# Fitting a minibinder to a putative DNA glycosylase

Let's begin with a tyrosine. It sits on a loop of our target, a putative 3-methyladenine DNA glycosylase from Bdellovibrionales, and side chains from across a 63-residue minibinder gather around it.

The target: MSIIPQDFYFEDTTSVAKSLLGKTLHIKTTGQEQLARIVEVEAYLGIQDPACHTFGGRQTPRVKSMYLSGGHSYVYMIYGMYNCLNIVTRTEEHPEAILIRAVEPLPLSATFNKSMLVSNGPGKLCRHYEITKEHDGVALWRKNSPLYLSDDGLNIPKSQIVSKPRIGVDYAGEAAEWPLRFYIANSKFVSKK

The starting binder: MEEEDRELVMRFYPKFKELSEHLDGPMGEYHENKYEELKELLENGTLDEAMDFISDVHPRPYD

This is the structural model for those sequences.
Amino acid sequence: MSIIPQDFYFEDTTSVAKSLLGKTLHIKTTGQEQLARIVEVEAYLGIQDPACHTFGGRQTPRVKSMYLSGGHSYVYMIYGMYNCLNIVTRTEEHPEAILIRAVEPLPLSATFNKSMLVSNGPGKLCRHYEITKEHDGVALWRKNSPLYLSDDGLNIPKSQIVSKPRIGVDYAGEAAEWPLRFYIANSKFVSKK
Amino acid sequence: MEEEDRELVMRFYPKFKELSEHLDGPMGEYHENKYEELKELLENGTLDEAMDFISDVHPRPYD
């Protein structure tokens, strides 16, 4: 298991999103390290993407972390009520990101139980792992960060990656149809198939 | 806690109504649809279904 270096995040956002499937998120928000596998993501393509927080070059305090270099987190709160975790990609000139929609806790139990579905949704995973605005703008390639990613060598075959439209972006017009949501076909932790 | 979950769901409901009335165009329609969807879940669904629903609400900023 090796920490994913920052330059992994500099690549094309859609390519990074697909490559994140199967990667391990290390979560140290509660003091004890927890591990989760990324199983569902969405790509947000920045200034030209009507579904993205930086659409039209929006650069308010809320979206400041979107303008960090790739490999930083962007955590924002919806209506002051719950959080969503994103991974910033590319460079400061391309404020693009990947929403983490679902993760599967590691290690998995030998038998599946529906009560294990605590991280099958973007708000749910943040609530379960206590990911908050405190974790906004952290370097995901550093072991001393409260969040970072590693690669254990698991490769997700291309045939197991499903591409579909993003969830809940109807206000984005034609962009709502872009196939920018990616998930592992066989995972029980995917929020919506 | 189930009680904490119910409280969170019940905070989203009036928020969707508020925003549907104050926002124009697609963003207003988005929130009206969310209001009606949550109303249906509160009347005919389970708390788990409502929690799944609100945890997936992540519109772009409207301010």
């Amino acid at each position: 298991m090796s920490i994913i270096p920052q330059d992994f995040y500099f690549e094309d956002t859609t390519s990074v999103a697909k490559s994140l499937l199967g990667k391990t998120l290390h979560i140290k928000t509660t003091g004890q390290e927890q591990l989760a596998r990324i199983v569902e993501v969405e790509a947000y393509l920045g200034i030209q993407d009507p579904a993205c927080h930086t659409f039209g070059g929006r650069q308010t305090p809320r979206v400041k972390s979107m303008y960090l270099s790739g490999g930083h987190s962007y955590v924002y709160m919806i209506y002051g009520m719950y959080n969503c975790l994103n991974i910033v990609t590319r460079t400061e000139e391309h404020p693009e990101a990947i929403l983490i929609r679902a993760v599967e806790p590691l290690p998995l139990s030998a038998t599946f139980n529906k009560s294990m579905l605590v991280s099958n949704g973007p708000g749910k995973l943040c609530r379960h792992y206590e990911i908050t605005k405190e974790h906004d703008g952290v370097a995901l390639w550093r072991k001393n960060s409260p969040l970072y990613l590693s690669d254990d060598g698991l490769n997700i075959p291309k045939s197991q990656i499903v591409s579909k439209p993003r969830i809940g972006v109807d206000y984005a017009g034609e962009a709502a149809e872009w196939p920018l949501r990616f998930y592992i076909a066989n995972s029980k932790f995917v929020s919506k198939k | 806690m189930e009680e904490e979950d119910r409280e969170l769901v019940m905070r989203f409901y009036p928020k969707f109504k508020e925003l549907s009335e104050h926002l124009d165009g697609p963003m207003g329609e988005y929130h009206e649809n969310k209001y009606e969807e949550l109303k249906e879940l509160l009347e005919n669904g389970t708390l788990d279904e409502a929690m799944d629903f609100i945890s997936d609400v992540h519109p772009r900023p409207y301010d």

Nothing here is measured: every structure and every effect on binding is a model's prediction.

Our tyrosine is target Y79. The binder's first helix covers it and nearby M81, the second meets target Y171, and the third meets the target helix beginning at P122. The binder's tail, residues 57 to 63, then runs out toward target R58 and R62. We compare each trial with the working design, the best sequence so far.

## 1. S55M and P61L

With S55M and P61L, computed binding goes down sharply. Binder S55, in the third helix, lies against target G123 and K124, while P61 in the tail rests on target H53, R58 and R62. The variant cannot be placed reliably. Methionine may crowd a close approach, or losing proline may loosen the tail.

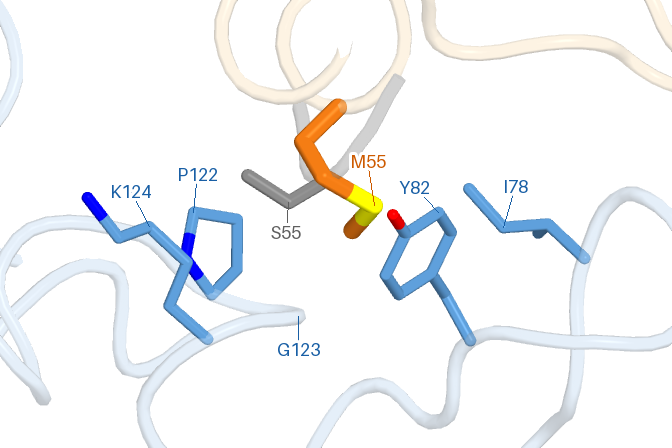
S55M near target P122, G123 and K124, with the old side chain gray, the new one orange and target residues blue. Dashes in these pictures mark polar contacts in a single prediction; only those that persist from model to model count as bonds in the text.

## 2. H58W and P61E

The pair H58W and P61E is far inferior by the score. Binder H58 ordinarily touches target L99 and hydrogen-bonds to target R101 and the I167 backbone. Tryptophan may be too large there, but without a dependable structure we cannot separate that from losing the proline.

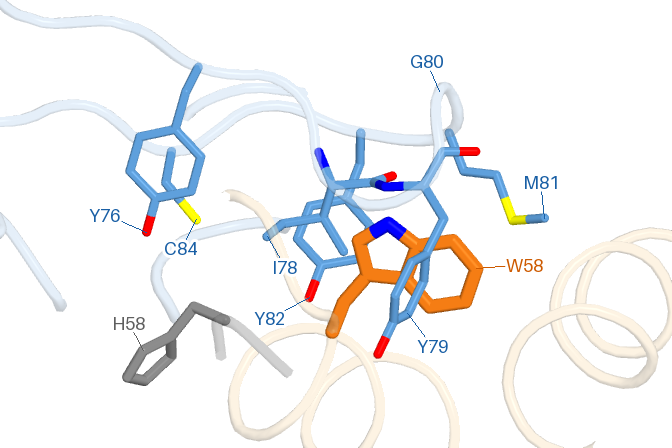
H58W overlaid on the earlier pose, near target Y76, I78 and Y79.

## 3. L19V and D52P

Next come L19V and D52P, and the variant is predicted to bind much more weakly. In the working design, L19 touches target Y79 and D52 forms a salt bridge with target K124. The new arrangement is uncertain, but valine has less reach, and proline removes the charge and could distort the third helix.

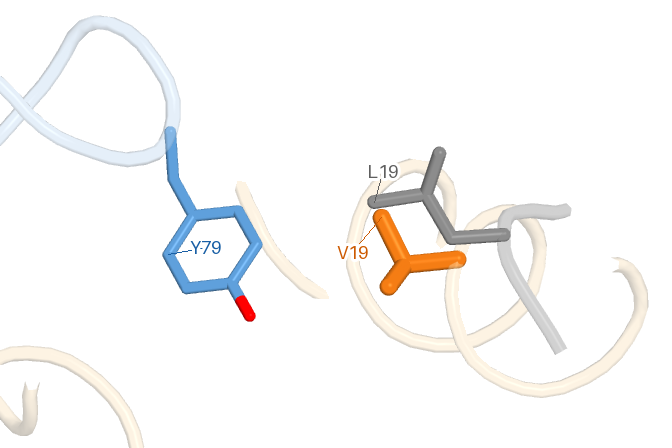
L19V beside target Y79.

## 4. R11Y and D63Q

Combining R11Y with D63Q sends computed binding far down. Binder R11 leans on target M81, and the terminal D63 makes a salt bridge with target R58. No convincing complex emerges for the variant. Neutral glutamine cannot keep that charge pairing, which is one plausible cause.

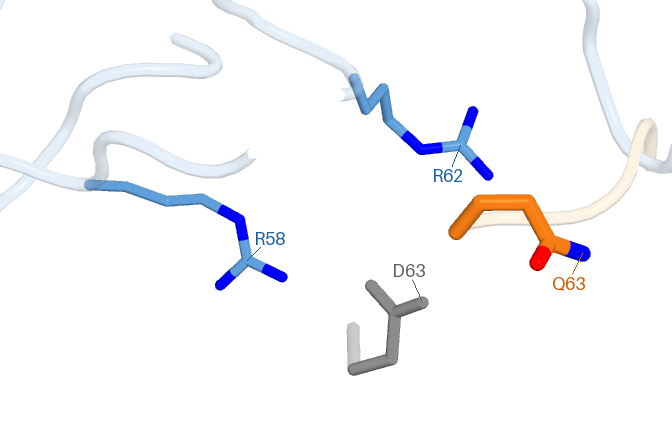
D63Q overlaid on the earlier pose, with target R58 and R62.

## 5. M1Q and S55D

With M1Q and S55D, computed binding goes up. Binder S55 bonded to target G123 backbone to backbone; D55 hydrogen-bonds to the backbones of both G123 and K124. These lie at the start of a target helix, where exposed amide groups generally welcome a negative side chain.

Elsewhere, binder Y30 gains a hydrogen bond to the backbone of target G168, while binder H58 loses its bond to target I167. The new Q1 only grazes target R127, so aspartate seems the likelier contributor. Both substitutions enter the working design.

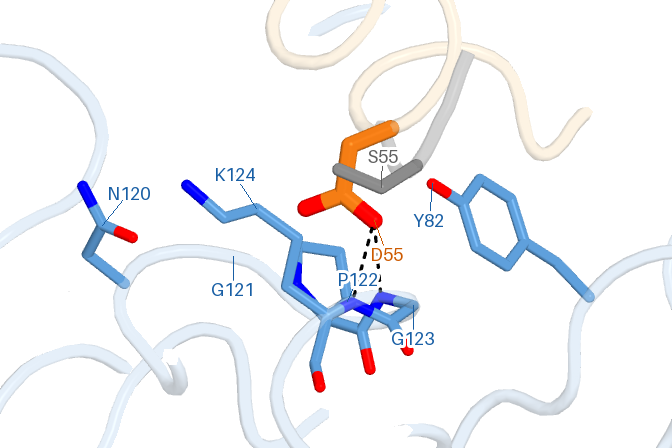
S55D among target G121, P122, G123 and K124.

## 6. P59Y and D63Y

The tail substitutions P59Y and D63Y leave the design far inferior by the score. Binder P59 sits against target Y79 and Y171, and D63 now pairs with target R58 and R62. We have no trustworthy placement for the tyrosines, although added bulk and lost charge could both matter.

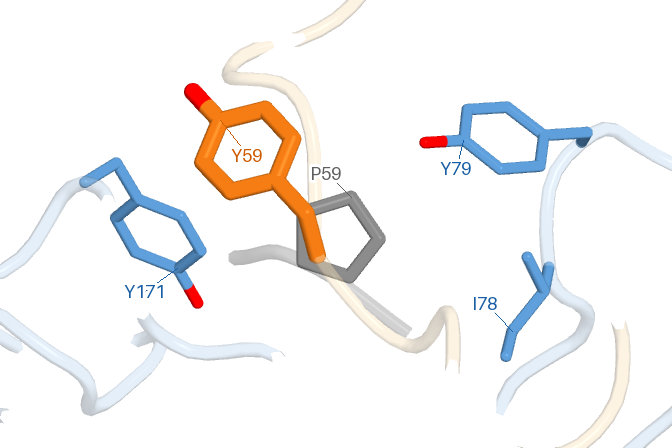
P59Y with target I78, Y79 and Y171.

## 7. H22T and K34R

The variant carrying H22T and K34R is predicted to bind more tightly. On the binder's second helix, K34 hardly reaches target D170, whereas R34 forms a salt bridge with it. Arginine's longer reach and broad charged group probably help. Binder position 22 has no lasting contact before or after, though an indirect effect remains possible. We carry both forward.

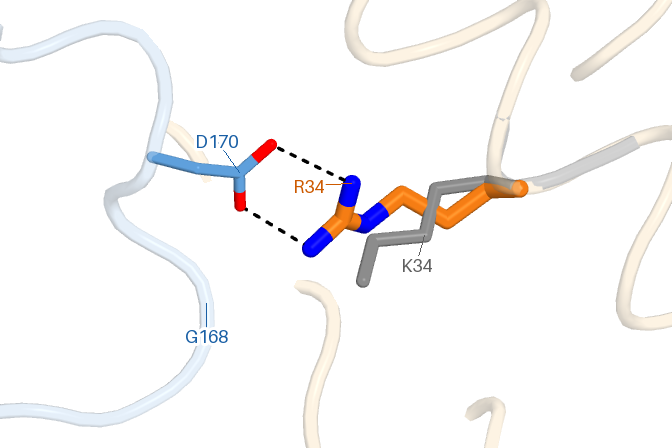
K34R beside target G168 and D170.

## 8. H58N and Y62Q

Now take H58N and Y62Q: the result is superior by the score. Binder position 58 trades target I78, L99 and R101 for hydrogen bonds to target Y44 and Y76, contact with V169, and a bond from its own backbone to Y171. A compact amide seems well matched to those tyrosine hydroxyls.

Binder position 62 meanwhile gives up target Y79 and merely brushes target R58. That points toward asparagine as the source of the gain, without proving it. Both substitutions stay.

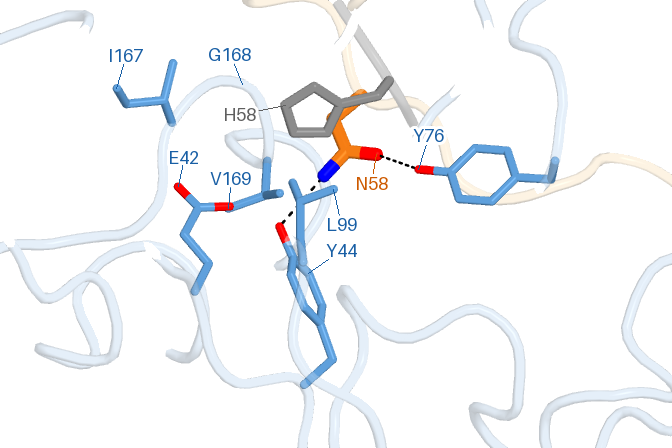
H58N among target Y44, Y76, L99 and V169.

## 9. Q1L and D63L

After Q1L and D63L, computed binding goes down steeply. Binder Q1 scarcely meets the target, while D63 engages target R58 and R62. The variant finds no reliable position, and I suspect the tail, since leucine offers those arginines no countercharge.

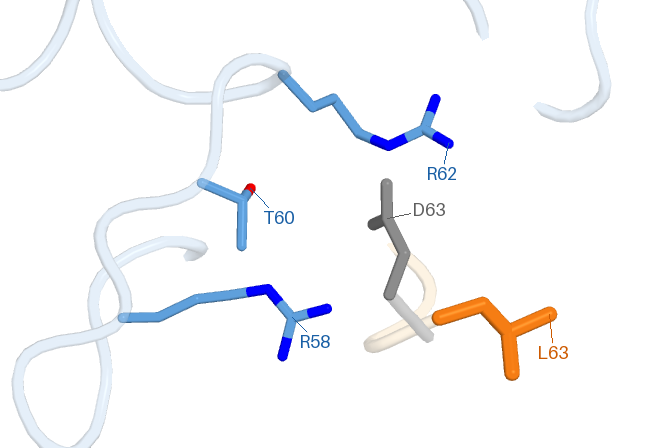
D63L overlaid on the earlier pose, near target R58, T60 and R62.

## 10. R11Q and R60F

With R11Q and R60F, the binder is predicted to bind far more weakly. Its Q11 still touches target M81. Its F60 lies against target C52, H53, F55, R58 and Y171, but lacks arginine's hydrogen bond to the backbone of target P50. Binder D63 also loses its salt bridge and backbone bond to target R58. Broader packing apparently fails to replace these polar links.

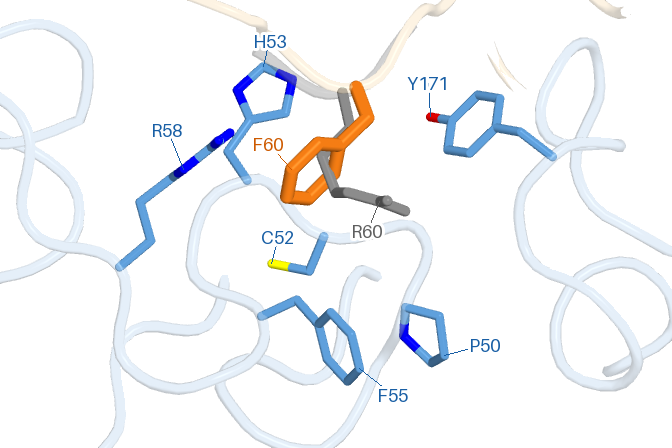
R60F with target P50, H53, F55 and Y171.

## 11. H31W and P61E

Together, H31W and P61E are inferior by the score. Binder W31 touches target Y79 and M81 but drops histidine's hydrogen bond to Y79. Binder E61 gains a hydrogen bond to target T60 and a salt bridge with target R62. Yet the first helix loses contacts: D5 with target R127, R11 with target M81, and F12 with target Y79. Those losses may outweigh the local gains.

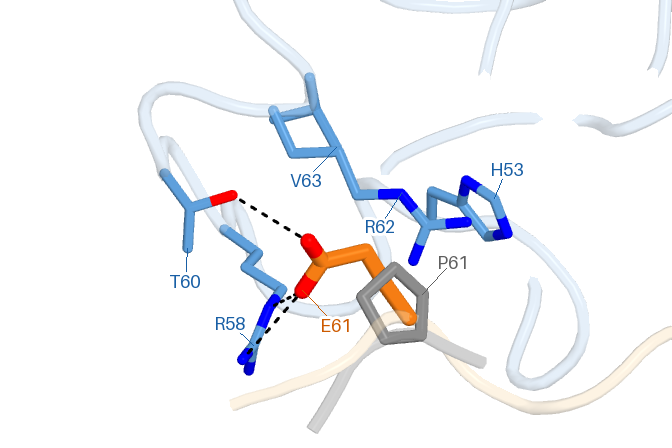
P61E near target H53, R58, T60 and R62.

## 12. K15L and P26V

Introducing K15L and P26V brings computed binding down a long way. Binder K15 lies across target Y79 and M81, and binder P26 meets target Y171. Both replacements could pack in principle, and with no credible model of the complex, the contacts leave this drop unexplained.

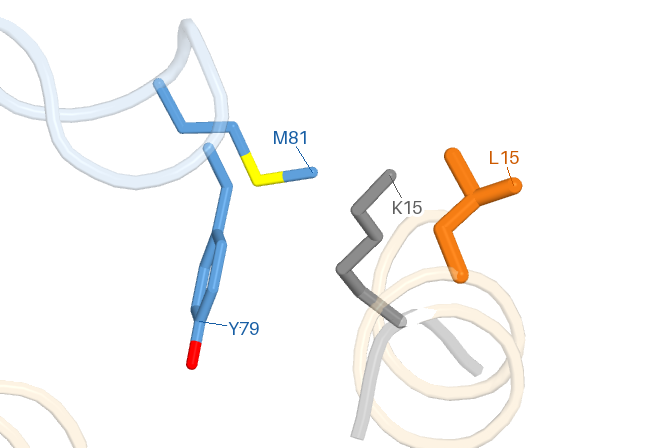
K15L overlaid on the earlier pose, beside target Y79 and M81.

## 13. M51R and D63K

The combination M51R and D63K is predicted to bind much more weakly. Binder M51 skims target R127, and D63 pairs with target R58 and R62. Each substitution thus adds positive charge near arginine. Repulsion is a reasonable guess, though the variant's placement is unresolved.

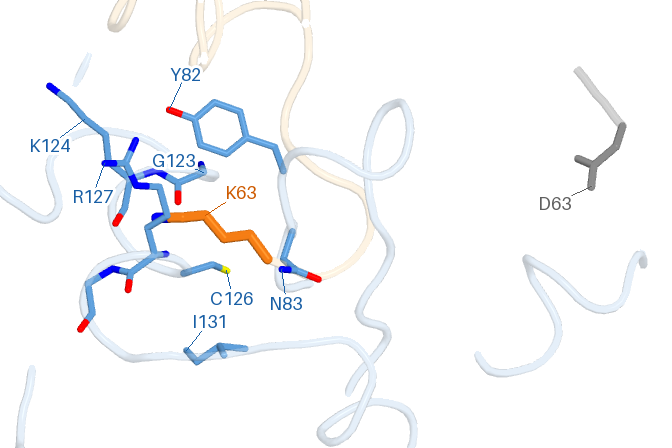
D63K overlaid on the earlier pose, with target residues including Y82, K124 and R127.

## 14. D52F and D63N

With D52F and D63N, the design is far inferior by the score. Binder F52 only brushes target N120 and K124, and N63 only brushes target R58. The salt bridges at both positions are gone. Asparagine is nearly aspartate's shape, so its faded contacts suggest that charge holds the tail's end, though either substitution could drive the drop.

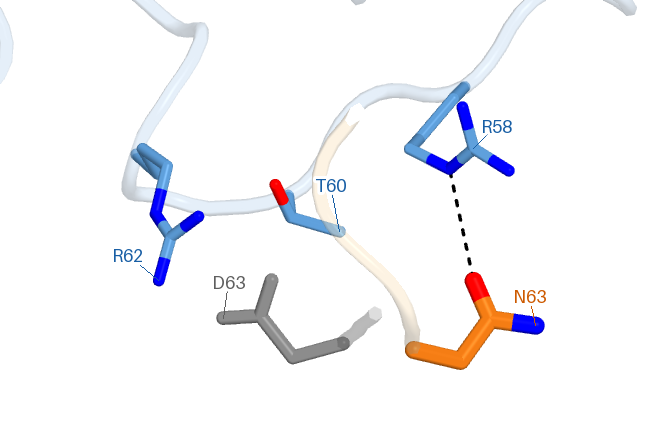
D63N near target R58, T60 and R62.

## 15. K15H and D56V

For K15H and D56V, computed binding goes down heavily. Binder D56 normally pairs with target R101 and touches target I167. Valine cannot make that salt bridge, and histidine may not cover target Y79 and M81 as lysine's long chain does. The predicted structure is too uncertain to check either idea.

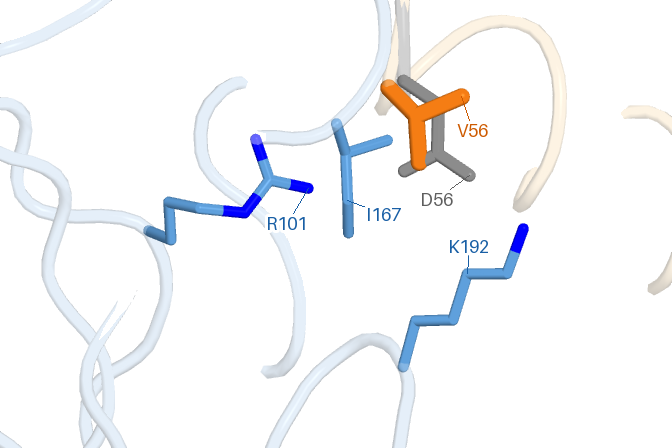
D56V with target R101, I167 and K192.

## 16. H31M and N58W

Substituting H31M and N58W gives a binder predicted to bind far more weakly. We remove the side chains that hydrogen-bond to target Y79, Y44 and Y76, and no dependable complex results. Both variants with tryptophan at binder position 58 fare badly, consistent with limited room, although each carries another substitution.

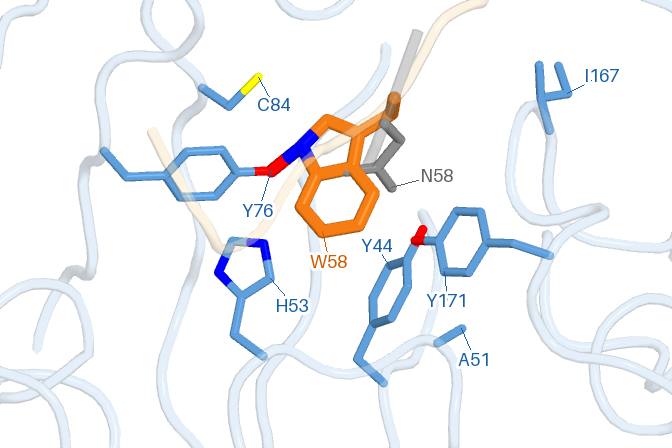
N58W among target Y44, H53, Y76 and Y171.

## 17. S20M and D55S

Pairing S20M with the reversal D55S is far inferior by the score. Binder position 20 makes no steady contact either way. Serine at binder position 55 returns to its backbone bond with target G123 and loses the hydrogen bond to target K124. Alongside trial 5, this strengthens the case for aspartate capping the target helix.

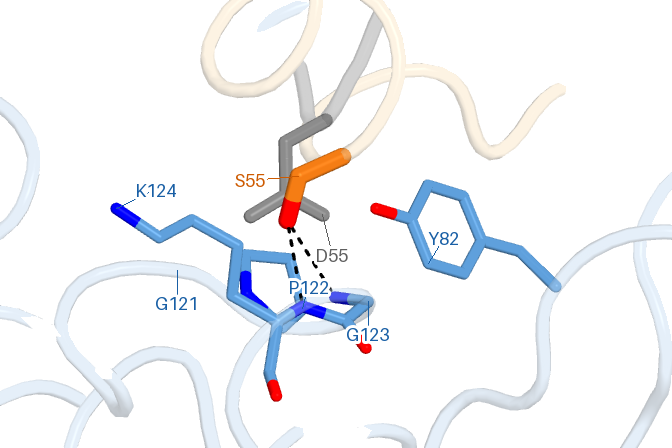
D55S beside target G121, P122, G123 and K124.

## 18. Q1S and F53L

With Q1S and F53L, computed binding is essentially unchanged. Binder position 1 loses only a glancing touch on target R127, and binder position 53 has no steady target contact before or after. Neither seems to contribute much directly, and the working design stands.

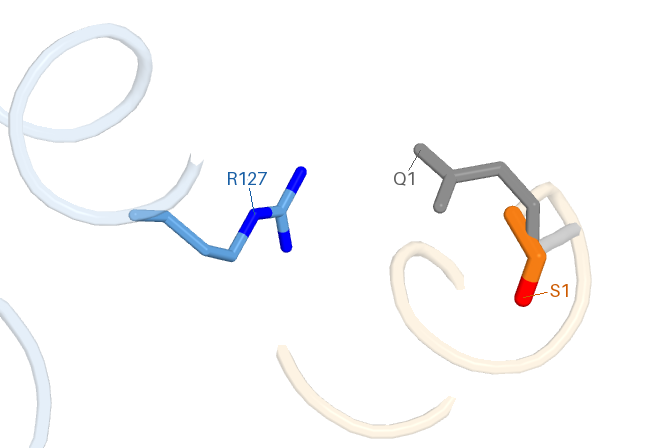
Q1S near target R127.

## What this target wants

The best design comes from trial 8. It carries M1Q, H22T, K34R, S55D, H58N and Y62Q, is far superior to the start by the score, and has a confidently predicted interface.

Its sequence: QEEEDRELVMRFYPKFKELSETLDGPMGEYHENRYEELKELLENGTLDEAMDFIDDVNPRPQD

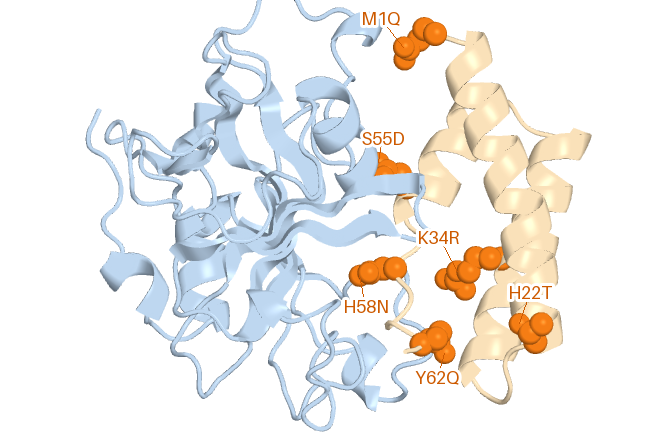
The whole final complex, with the target pale blue, the binder pale orange and side chains that differ from the start as orange spheres.

Because the substitutions come in pairs, our lessons about single positions are inferences. The predictions favor keeping target Y79 and M81 covered with rings and long side chains, here binder F12, K15, F16 and L19, with H31 hydrogen-bonding to Y79. Binder P26, M27 and Y30 similarly cover target Y171.

Around that packing, they favor compact polar groups: aspartate at binder position 55 for the start of the target helix, and asparagine at 58 for target Y44 and Y76. They also favor matched charges, with binder D52 facing target K124, D56 facing R101, D63 facing R58 and R62, and R34 facing D170. In the binder's tail, they favor retaining P59, P61 and the hydrogen-bonding R60.

What should we avoid? The predictions disfavor bulk at binder positions 55, 58 and 59, trading polar links for hydrophobic contact, and, most consistently, removing the acidic side chain at position 63.